# Fitting a minibinder to a DUF695 domain

The target, a DUF695 domain-containing protein from Gammaproteobacteria, posed a mixed chemical problem. Its binding site combined an aromatic helical surface with β-strands and loops rich in acidic residues, so a binder had to cover nonpolar surface while accommodating charged groups that are costly to remove from water.

Target sequence: MADNRGWTLAEHRADDGLSLMRLKRFERGFDFRAYPERLNLIWAYQDDRSIGTASPAELEAMQRFEDRVCERIESAGHSLLAIVFTEPDHREYVFHTRDVEAFVGVLNAMPQEATPYPIEIDRESDPNGEFYRSFAEAIGLR

Starting minibinder, 64 residues: LPKDISGMTDEELLEAYRRASHAQQHFVRRAARYLGPGASLLEVVEMALFYFELFKETVRRIPE

Co-folded model of the target and the binder:
């Protein structure tokens, strides 16, 4: 299997627990300008003051969400997932897209669970991938 | 962000935030979420600077 779309895992210590991040390894020649809008999607754990992780049921819900979104955006080709932060009280998905409306359409078309997904989205223009590069550089990823 | 922020006004802090790198802004937003709506901007930025330094000191790749 070629390693041209693998992920790099990193950890860091926070006051309230261990934090993890997954960074996509991009092939040489990858250009964030093809996906110039950054969407930071935050899933706040519904457990109040969790013990540093989501409940098993919430972990499964996040996995279903991630699988569904990633399958759809891979098919469509307009968006990609670049970073996932797993923090003691939330998970944050960092997407890049060339078409924000199409990405939102993916979210709106997803099957509803028993409760709405507890997500908030921040949008920012980031055509040089500065957000990704800041974290990638911190762990020596080229 | 400046290293010494103790004398800055909220307006100066907001301008410093707007000029900060995307990574620094991330830690400010994280600190704001953790501390909640009652925290002053100074408290938020102080915590963000602490988290940013802690991140740089502790982040490590996990072997494959």
């Amino acid at each position: 299997m070629a390693d041209n779309r693998g992920w790099t895992l990193a950890e860091h210590r926070a006051d309230d627990g261990l934090s993890l991040m997954r960074l996509k390894r991009f092939e040489r020649g990858f250009d964030f300008r093809a996906y110039p809008e950054r969407l930071n999607l935050i899933w706040a754990y519904q457990d109040d003051r969790s013990i540093g992780t989501a409940s098993p049921a919430e972990l499964e819900a996040m996995q279903r969400f991630e699988d569904r979104v990633c399958e759809r955006i891979e098919s469509a080709g307009h968006s990609l997932l670049a970073i996932v932060f797993t923090e003691p009280d939330h998970r944050e998905y960092v997407f890049h897209t060339r078409d924000v409306e199409a990405f939102v359409g993916v979210l709106n078309a997803m099957p509803q669970e028993a409760t709405p997904y507890p997500i908030e989205i921040d949008r920012e223009s980031d055509p040089n991938g500065e957000f990704y590069r800041s974290f990638a550089e911190a762990i020596g990823l080229r | 962000l400046p290293k010494d922020i103790s004398g800055m006004t909220d307006e100066e802090l907001l301008e410093a935030y707007r000029r900060a790198s995307h990574a620094q802004q991330h830690f400010v937003r994280r600190a704001a979420r953790y501390l909640g709506p009652g925290a002053s901007l100074l408290e938020v930025v102080e915590m963000a600077l602490f988290y940013f330094e802690l991140f740089k000191e502790t982040v490590r790749r996990i072997p494959e």

All structures were computed, and effects on binding were judged by a model's scoring of the interface rather than measured. Each step made one or two substitutions in the baseline, the best design up to that point.

## Helix 3 and the C-terminal tail

The first step changed the binder's phenylalanine 55 to arginine and glutamate 64 to glycine. The pair scored below the starting design and was dropped. Phe55, on helix 3, had nestled against target His12, Met21, Phe135 and Ala138, while Glu64 in the tail had formed a salt bridge with target Arg25. The variant could not be placed reliably on the target, so its contacts were unknown. A charge in that largely nonpolar pocket was a plausible cause, but neither substitution was tested alone.

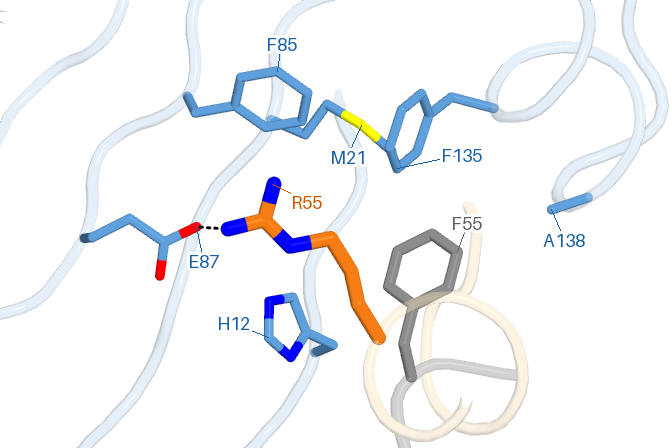
Phenylalanine 55 to arginine, with the old side chain in gray, the new one in orange, and target residues including His12, Met21, Phe135 and Ala138 in blue. These views use one predicted model apiece and draw its polar contacts as dashes; only those that persist from model to model count as bonds in the text.

Changing glutamate 64 to glutamine was predicted to boost binding, and the variant became the baseline. The terminal residue exchanged its salt bridge with target Arg25 for packing against Leu9, and binder Arg60 gained contact with target Glu11. An exposed ion pair often contributes little, and a neutral amide may have been easier to settle against the strand.

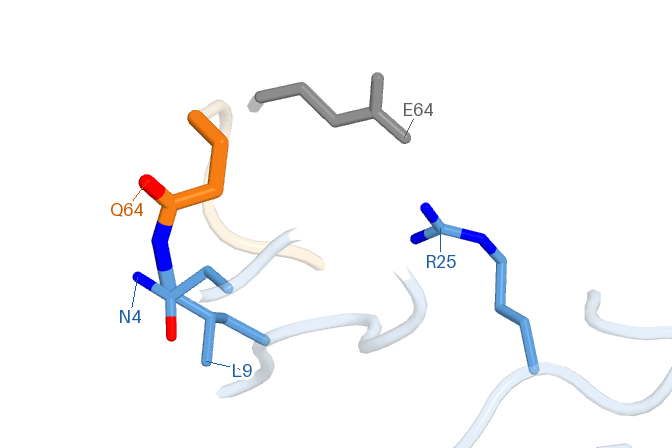
Glutamate 64 to glutamine, with target Asn4, Leu9 and Arg25.

Next came phenylalanine 50 to arginine, which was superior by the score and was kept. The phenylalanine on helix 3 had made no lasting contact with the target, whereas arginine formed a salt bridge with Asp15 in an acidic target loop. Elsewhere, binder Arg30 gained a hydrogen bond to target Ser19, and binder Leu54 lost its packing against target Arg13. The new charge pairing probably accounted for the gain.

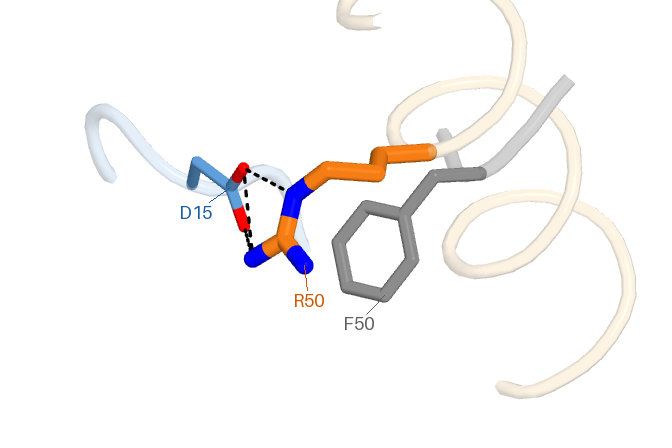
Phenylalanine 50 to arginine, with target Asp15.

## Helix 2 and the chain ends

With alanine 23 to isoleucine, the design scored above the baseline and replaced it. Alanine, on helix 2, had touched only target Phe135, while isoleucine reached Ser134 as well. The larger branched side chain likely covered the target helix more fully, although binder Phe27 lost its own contact with Phe135.

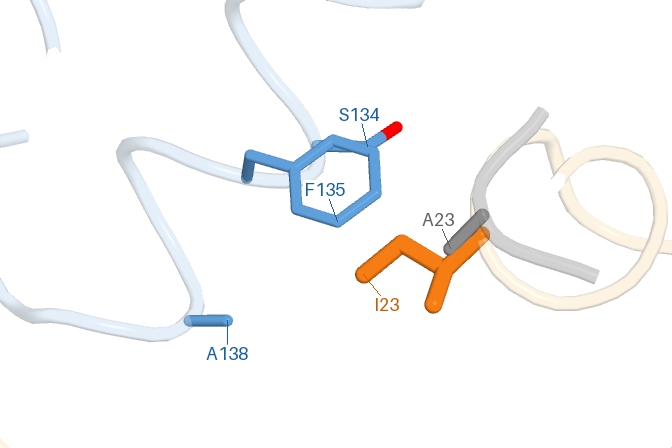
Alanine 23 to isoleucine, with target Ser134, Phe135 and Ala138.

The following step combined arginine 33 to alanine with glutamine 64 to isoleucine. It scored far below the baseline and was discarded. Arg33, on helix 2, had rested against target Ile42. In this baseline, Gln64 had hydrogen-bonded to the backbone of target Trp7 besides touching Leu9. Neither replacement held a steady contact, suggesting that two separate parts of the interface had loosened together.

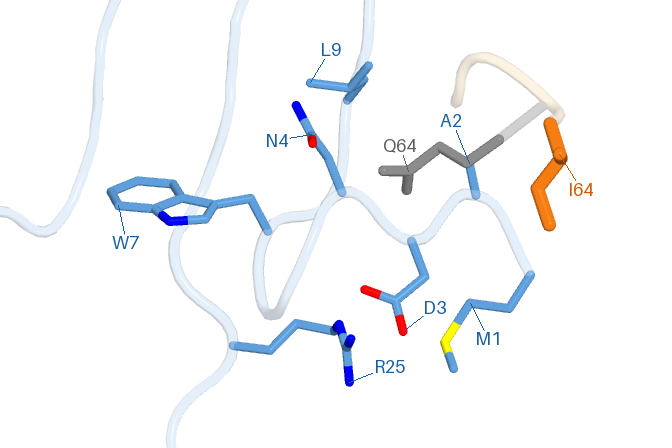
Glutamine 64 to isoleucine, with target residues including Asn4, Trp7, Leu9 and Arg25.

Changing arginine 30 to tyrosine was predicted to diminish binding, so arginine stayed. From helix 2, it had formed salt bridges with target Asp16 and Glu87 and a hydrogen bond with Ser19. Tyrosine hydrogen-bonded to Asp16 and lay against Glu87 and His90. Binder Tyr34 also gained contact with target Asp16, while binder Leu54 lost contact with Asp15. A neutral ring apparently could not replace a positive charge between two carboxylates.

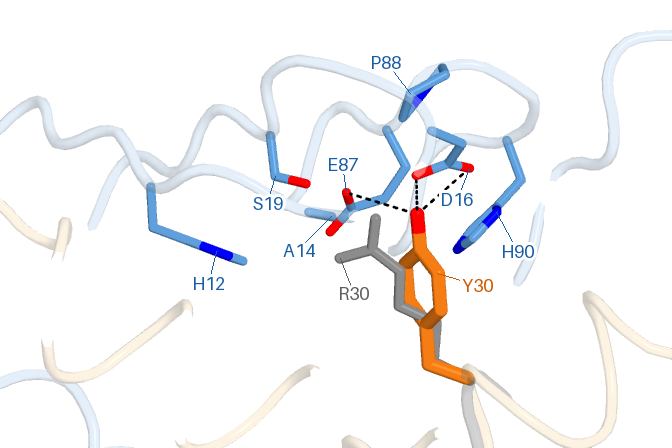
Arginine 30 to tyrosine, with target residues including Asp16, Ser19, Glu87 and His90.

In the tail, glutamine 64 to leucine was inferior by the score and was set aside. Leucine kept neither the hydrogen bond to target Trp7 nor the packing against Leu9. Added hydrophobicity thus brought no contact in return, which suggested that this chain end was better suited to a polar residue.

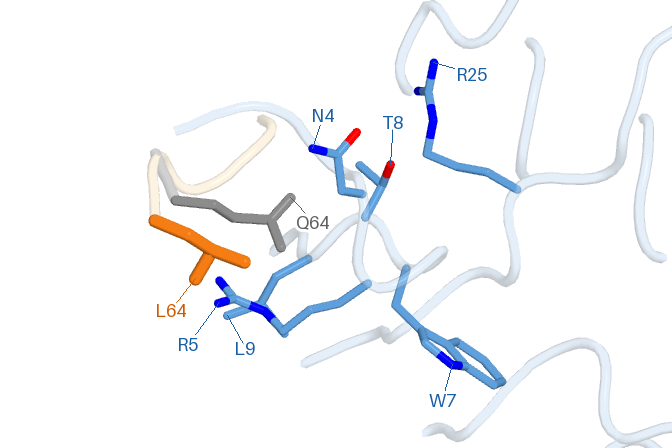
Glutamine 64 to leucine, with target residues including Trp7, Thr8 and Leu9.

Near the other terminus, lysine 3 to aspartate left the score essentially unchanged, and the baseline stood. Neither side chain engaged the target from this loop, which probably explained why reversing the charge mattered so little. Binder Tyr51 lost contact with target Asp15 at no evident cost.

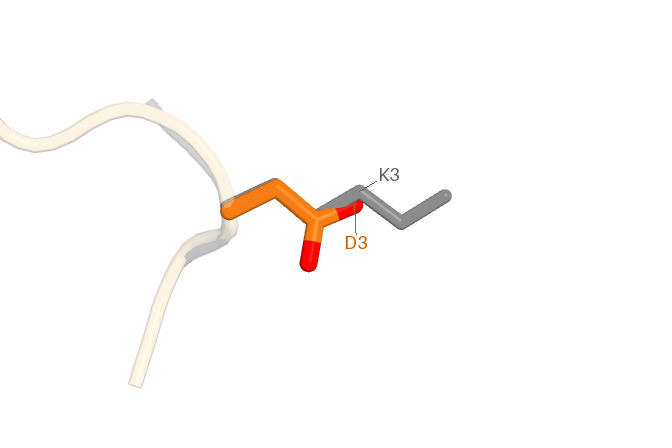
Lysine 3 to aspartate, with no target residue near enough to be drawn.

Arginine 33 to alanine was then tested alone. It scored below the baseline and was not retained. The contact with target Ile42 disappeared and nothing replaced it, presumably because a methyl group could not reach the target's sheet. The decline was smaller than when isoleucine had also been placed at position 64, implying that both substitutions had contributed to that earlier loss.

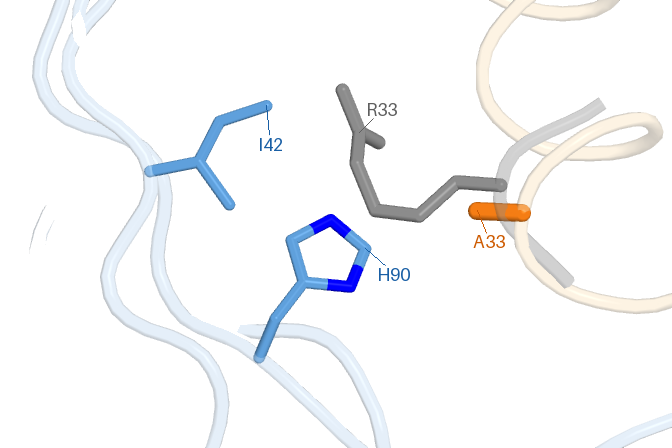
Arginine 33 to alanine, with target Ile42 and His90.

## The acidic loop and its adjoining strand

Two substitutions on helix 3, methionine 47 to glutamine and tyrosine 51 to aspartate, were together superior by the score, and both entered the baseline. Met47 had lacked a stable partner, but Gln47 hydrogen-bonded to target Asp15. Tyr51 had lain against target Ala14 and Asp15; Asp51 kept the Ala14 contact and hydrogen-bonded to the Asp15 backbone, although its charge sat close to those of Asp15 and Asp16.

Contacts shifted farther away too. Binder Arg33 gained a salt bridge with target Glu120, and binder His22 and Tyr34 gained packing against target Asp126 and Asp16, respectively. Hydrogen bonds from His22 to target Glu130 and from Arg30 to target Ser19 were lost, as was the contact of Phe55 with target Met21. The new polar interactions may have outweighed the repulsion, but neither substitution could be credited alone.

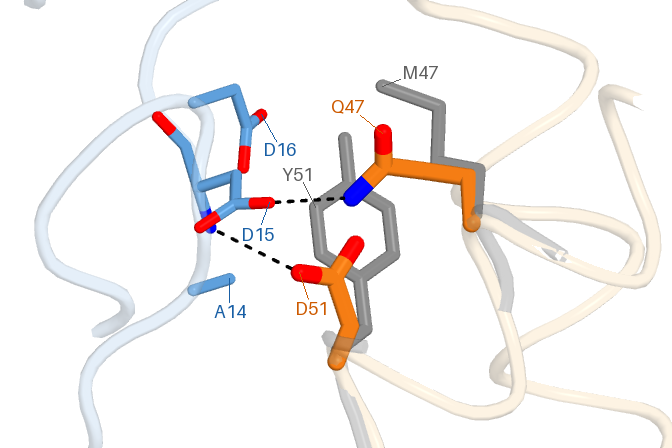
Methionine 47 to glutamine and tyrosine 51 to aspartate, with target Ala14, Asp15 and Asp16.

Pairing arginine 30 to alanine with isoleucine 62 to methionine was predicted to diminish binding, and neither was carried forward. Ala30 lost the salt bridges to target Asp16 and Glu87. In the tail, Met62 preserved isoleucine's backbone hydrogen bond with target Leu9 and its packing along Leu9, Ala10 and Glu11, and also reached Leu20. Binder Asp51 no longer sat near target Asp16. Given the tyrosine result at position 30, the missing charge was the likelier cause, though this step did not isolate it.

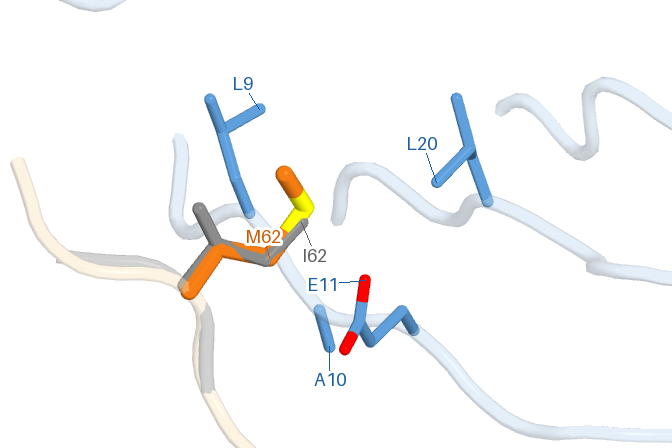
Isoleucine 62 to methionine, with target Leu9, Ala10, Glu11 and Leu20.

Glutamine 64 to serine scored about level with the baseline, which kept its glutamine. Serine gave up the contacts with target Trp7 and Leu9, while binder Phe55 regained target Met21. Leucine had lost the same contacts and fared worse, so contacts alone did not explain this position. Being polar and uncharged may have mattered more.

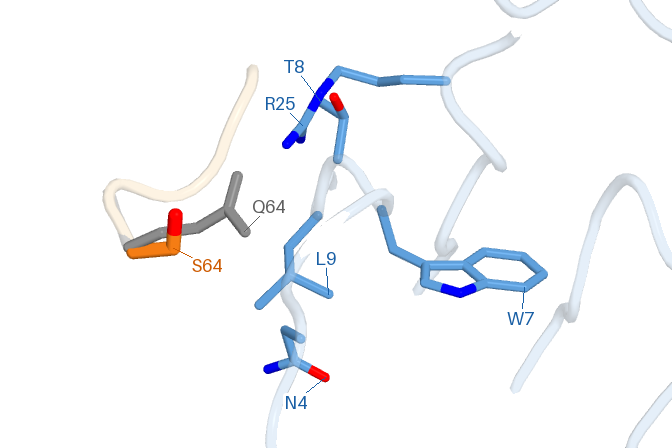
Glutamine 64 to serine, with target residues including Trp7, Leu9 and Arg25.

## The flanks of the helical interface

On helix 2, histidine 22 to arginine made no appreciable difference to the score and was not adopted. Histidine had hydrogen-bonded to target Glu124 and touched Asp126, Glu130 and Phe131. Arginine formed salt bridges with those acids, hydrogen-bonded to the Ser125 backbone and stayed against Phe131, while binder Phe55 regained target Met21. However, it also approached target Arg38, and that repulsion, along with the cost of shedding water, may have cancelled the gains.

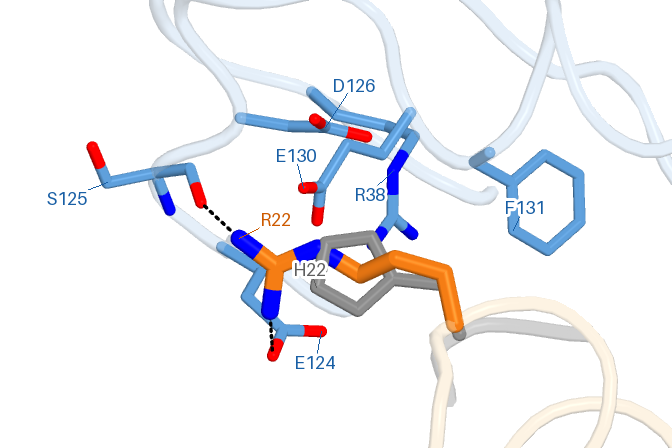
Histidine 22 to arginine, with target Arg38, Glu124, Ser125, Asp126, Glu130 and Phe131.

Changing phenylalanine 52 to tyrosine on helix 3 gave a comparable score, leaving the baseline in place. Neither ring made a persistent target contact, so the added hydroxyl presumably had nothing to engage. Binder Phe55 again picked up target Met21 without clear benefit.

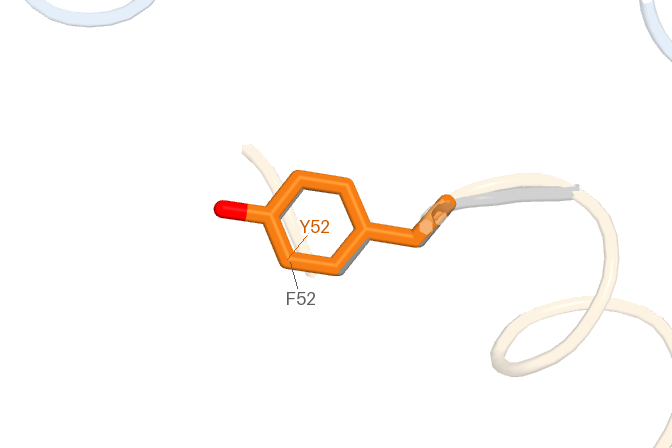
Phenylalanine 52 to tyrosine, with no target residue within drawing range.

Arginine 33 to methionine left predicted binding about the same, and arginine was retained. Methionine preserved the packing against target Ile42 and His90 but lost the salt bridge to Glu120. Set beside the alanine result, this suggested that reach mattered more here than charge.

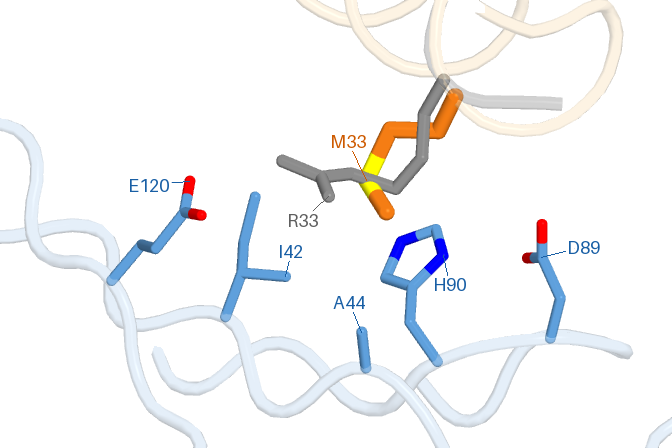
Arginine 33 to methionine, with target residues including Ile42, His90 and Glu120.

With arginine 33 to glutamine, the design scored on a par with the baseline and did not replace it. Glutamine kept contact with target His90 but not Ile42 or Glu120, and binder His22 lost its packing against target Asp126. A side chain long enough to touch the sheet apparently sufficed.

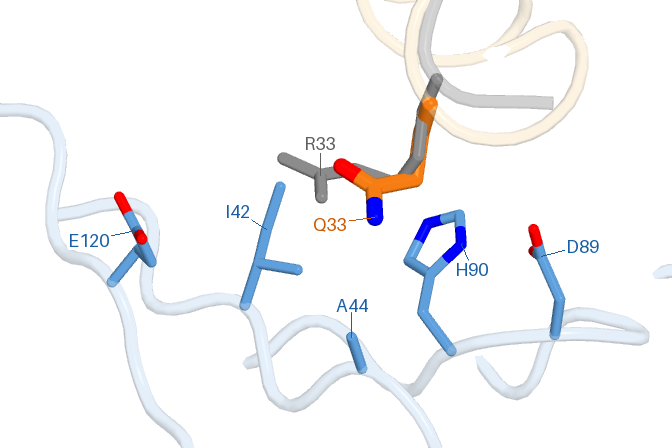
Arginine 33 to glutamine, with target residues including Ile42, His90 and Glu120.

## The interface as a whole

The best design carried Ile23, Gln47, Arg50, Asp51 and Gln64. It scored far above the starting design, and its interface was predicted with confidence.

Its sequence: LPKDISGMTDEELLEAYRRASHIQQHFVRRAARYLGPGASLLEVVEQALRDFELFKETVRRIPQ

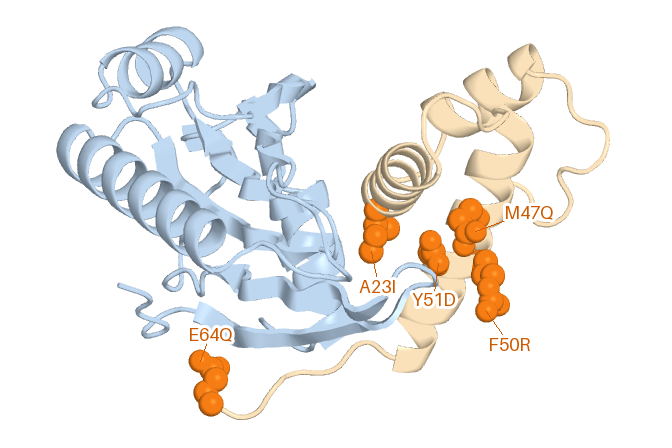
The complete complex, with the target in pale blue, the binder in pale orange and the side chains that differ from the start as orange spheres.

The predictions favored a binder with a nonpolar center and polar surroundings. Binder Ile23, His26 and Phe55 gathered around target Phe135, with a larger hydrophobic side chain preferred to alanine at position 23. Binder Arg60 and Ile62 paired their backbones with the target strand at Glu11 and Leu9. Facing the target's acids, the predictions favored arginine at position 30 for Asp16 and Glu87, arginine at 50 for Asp15, and the hydrogen-bonding combination of Gln47 and Asp51. Position 33 called for reach, with or without charge, and position 64 did best with a neutral polar residue.

The changes to avoid, by the same predictions, were removing the charge at position 30, shortening position 33 to alanine, placing a hydrophobic residue at 64 and, less certainly, putting a charge in place of Phe55. Extra salt bridges at position 22 and substitutions away from the interface offered no predicted advantage.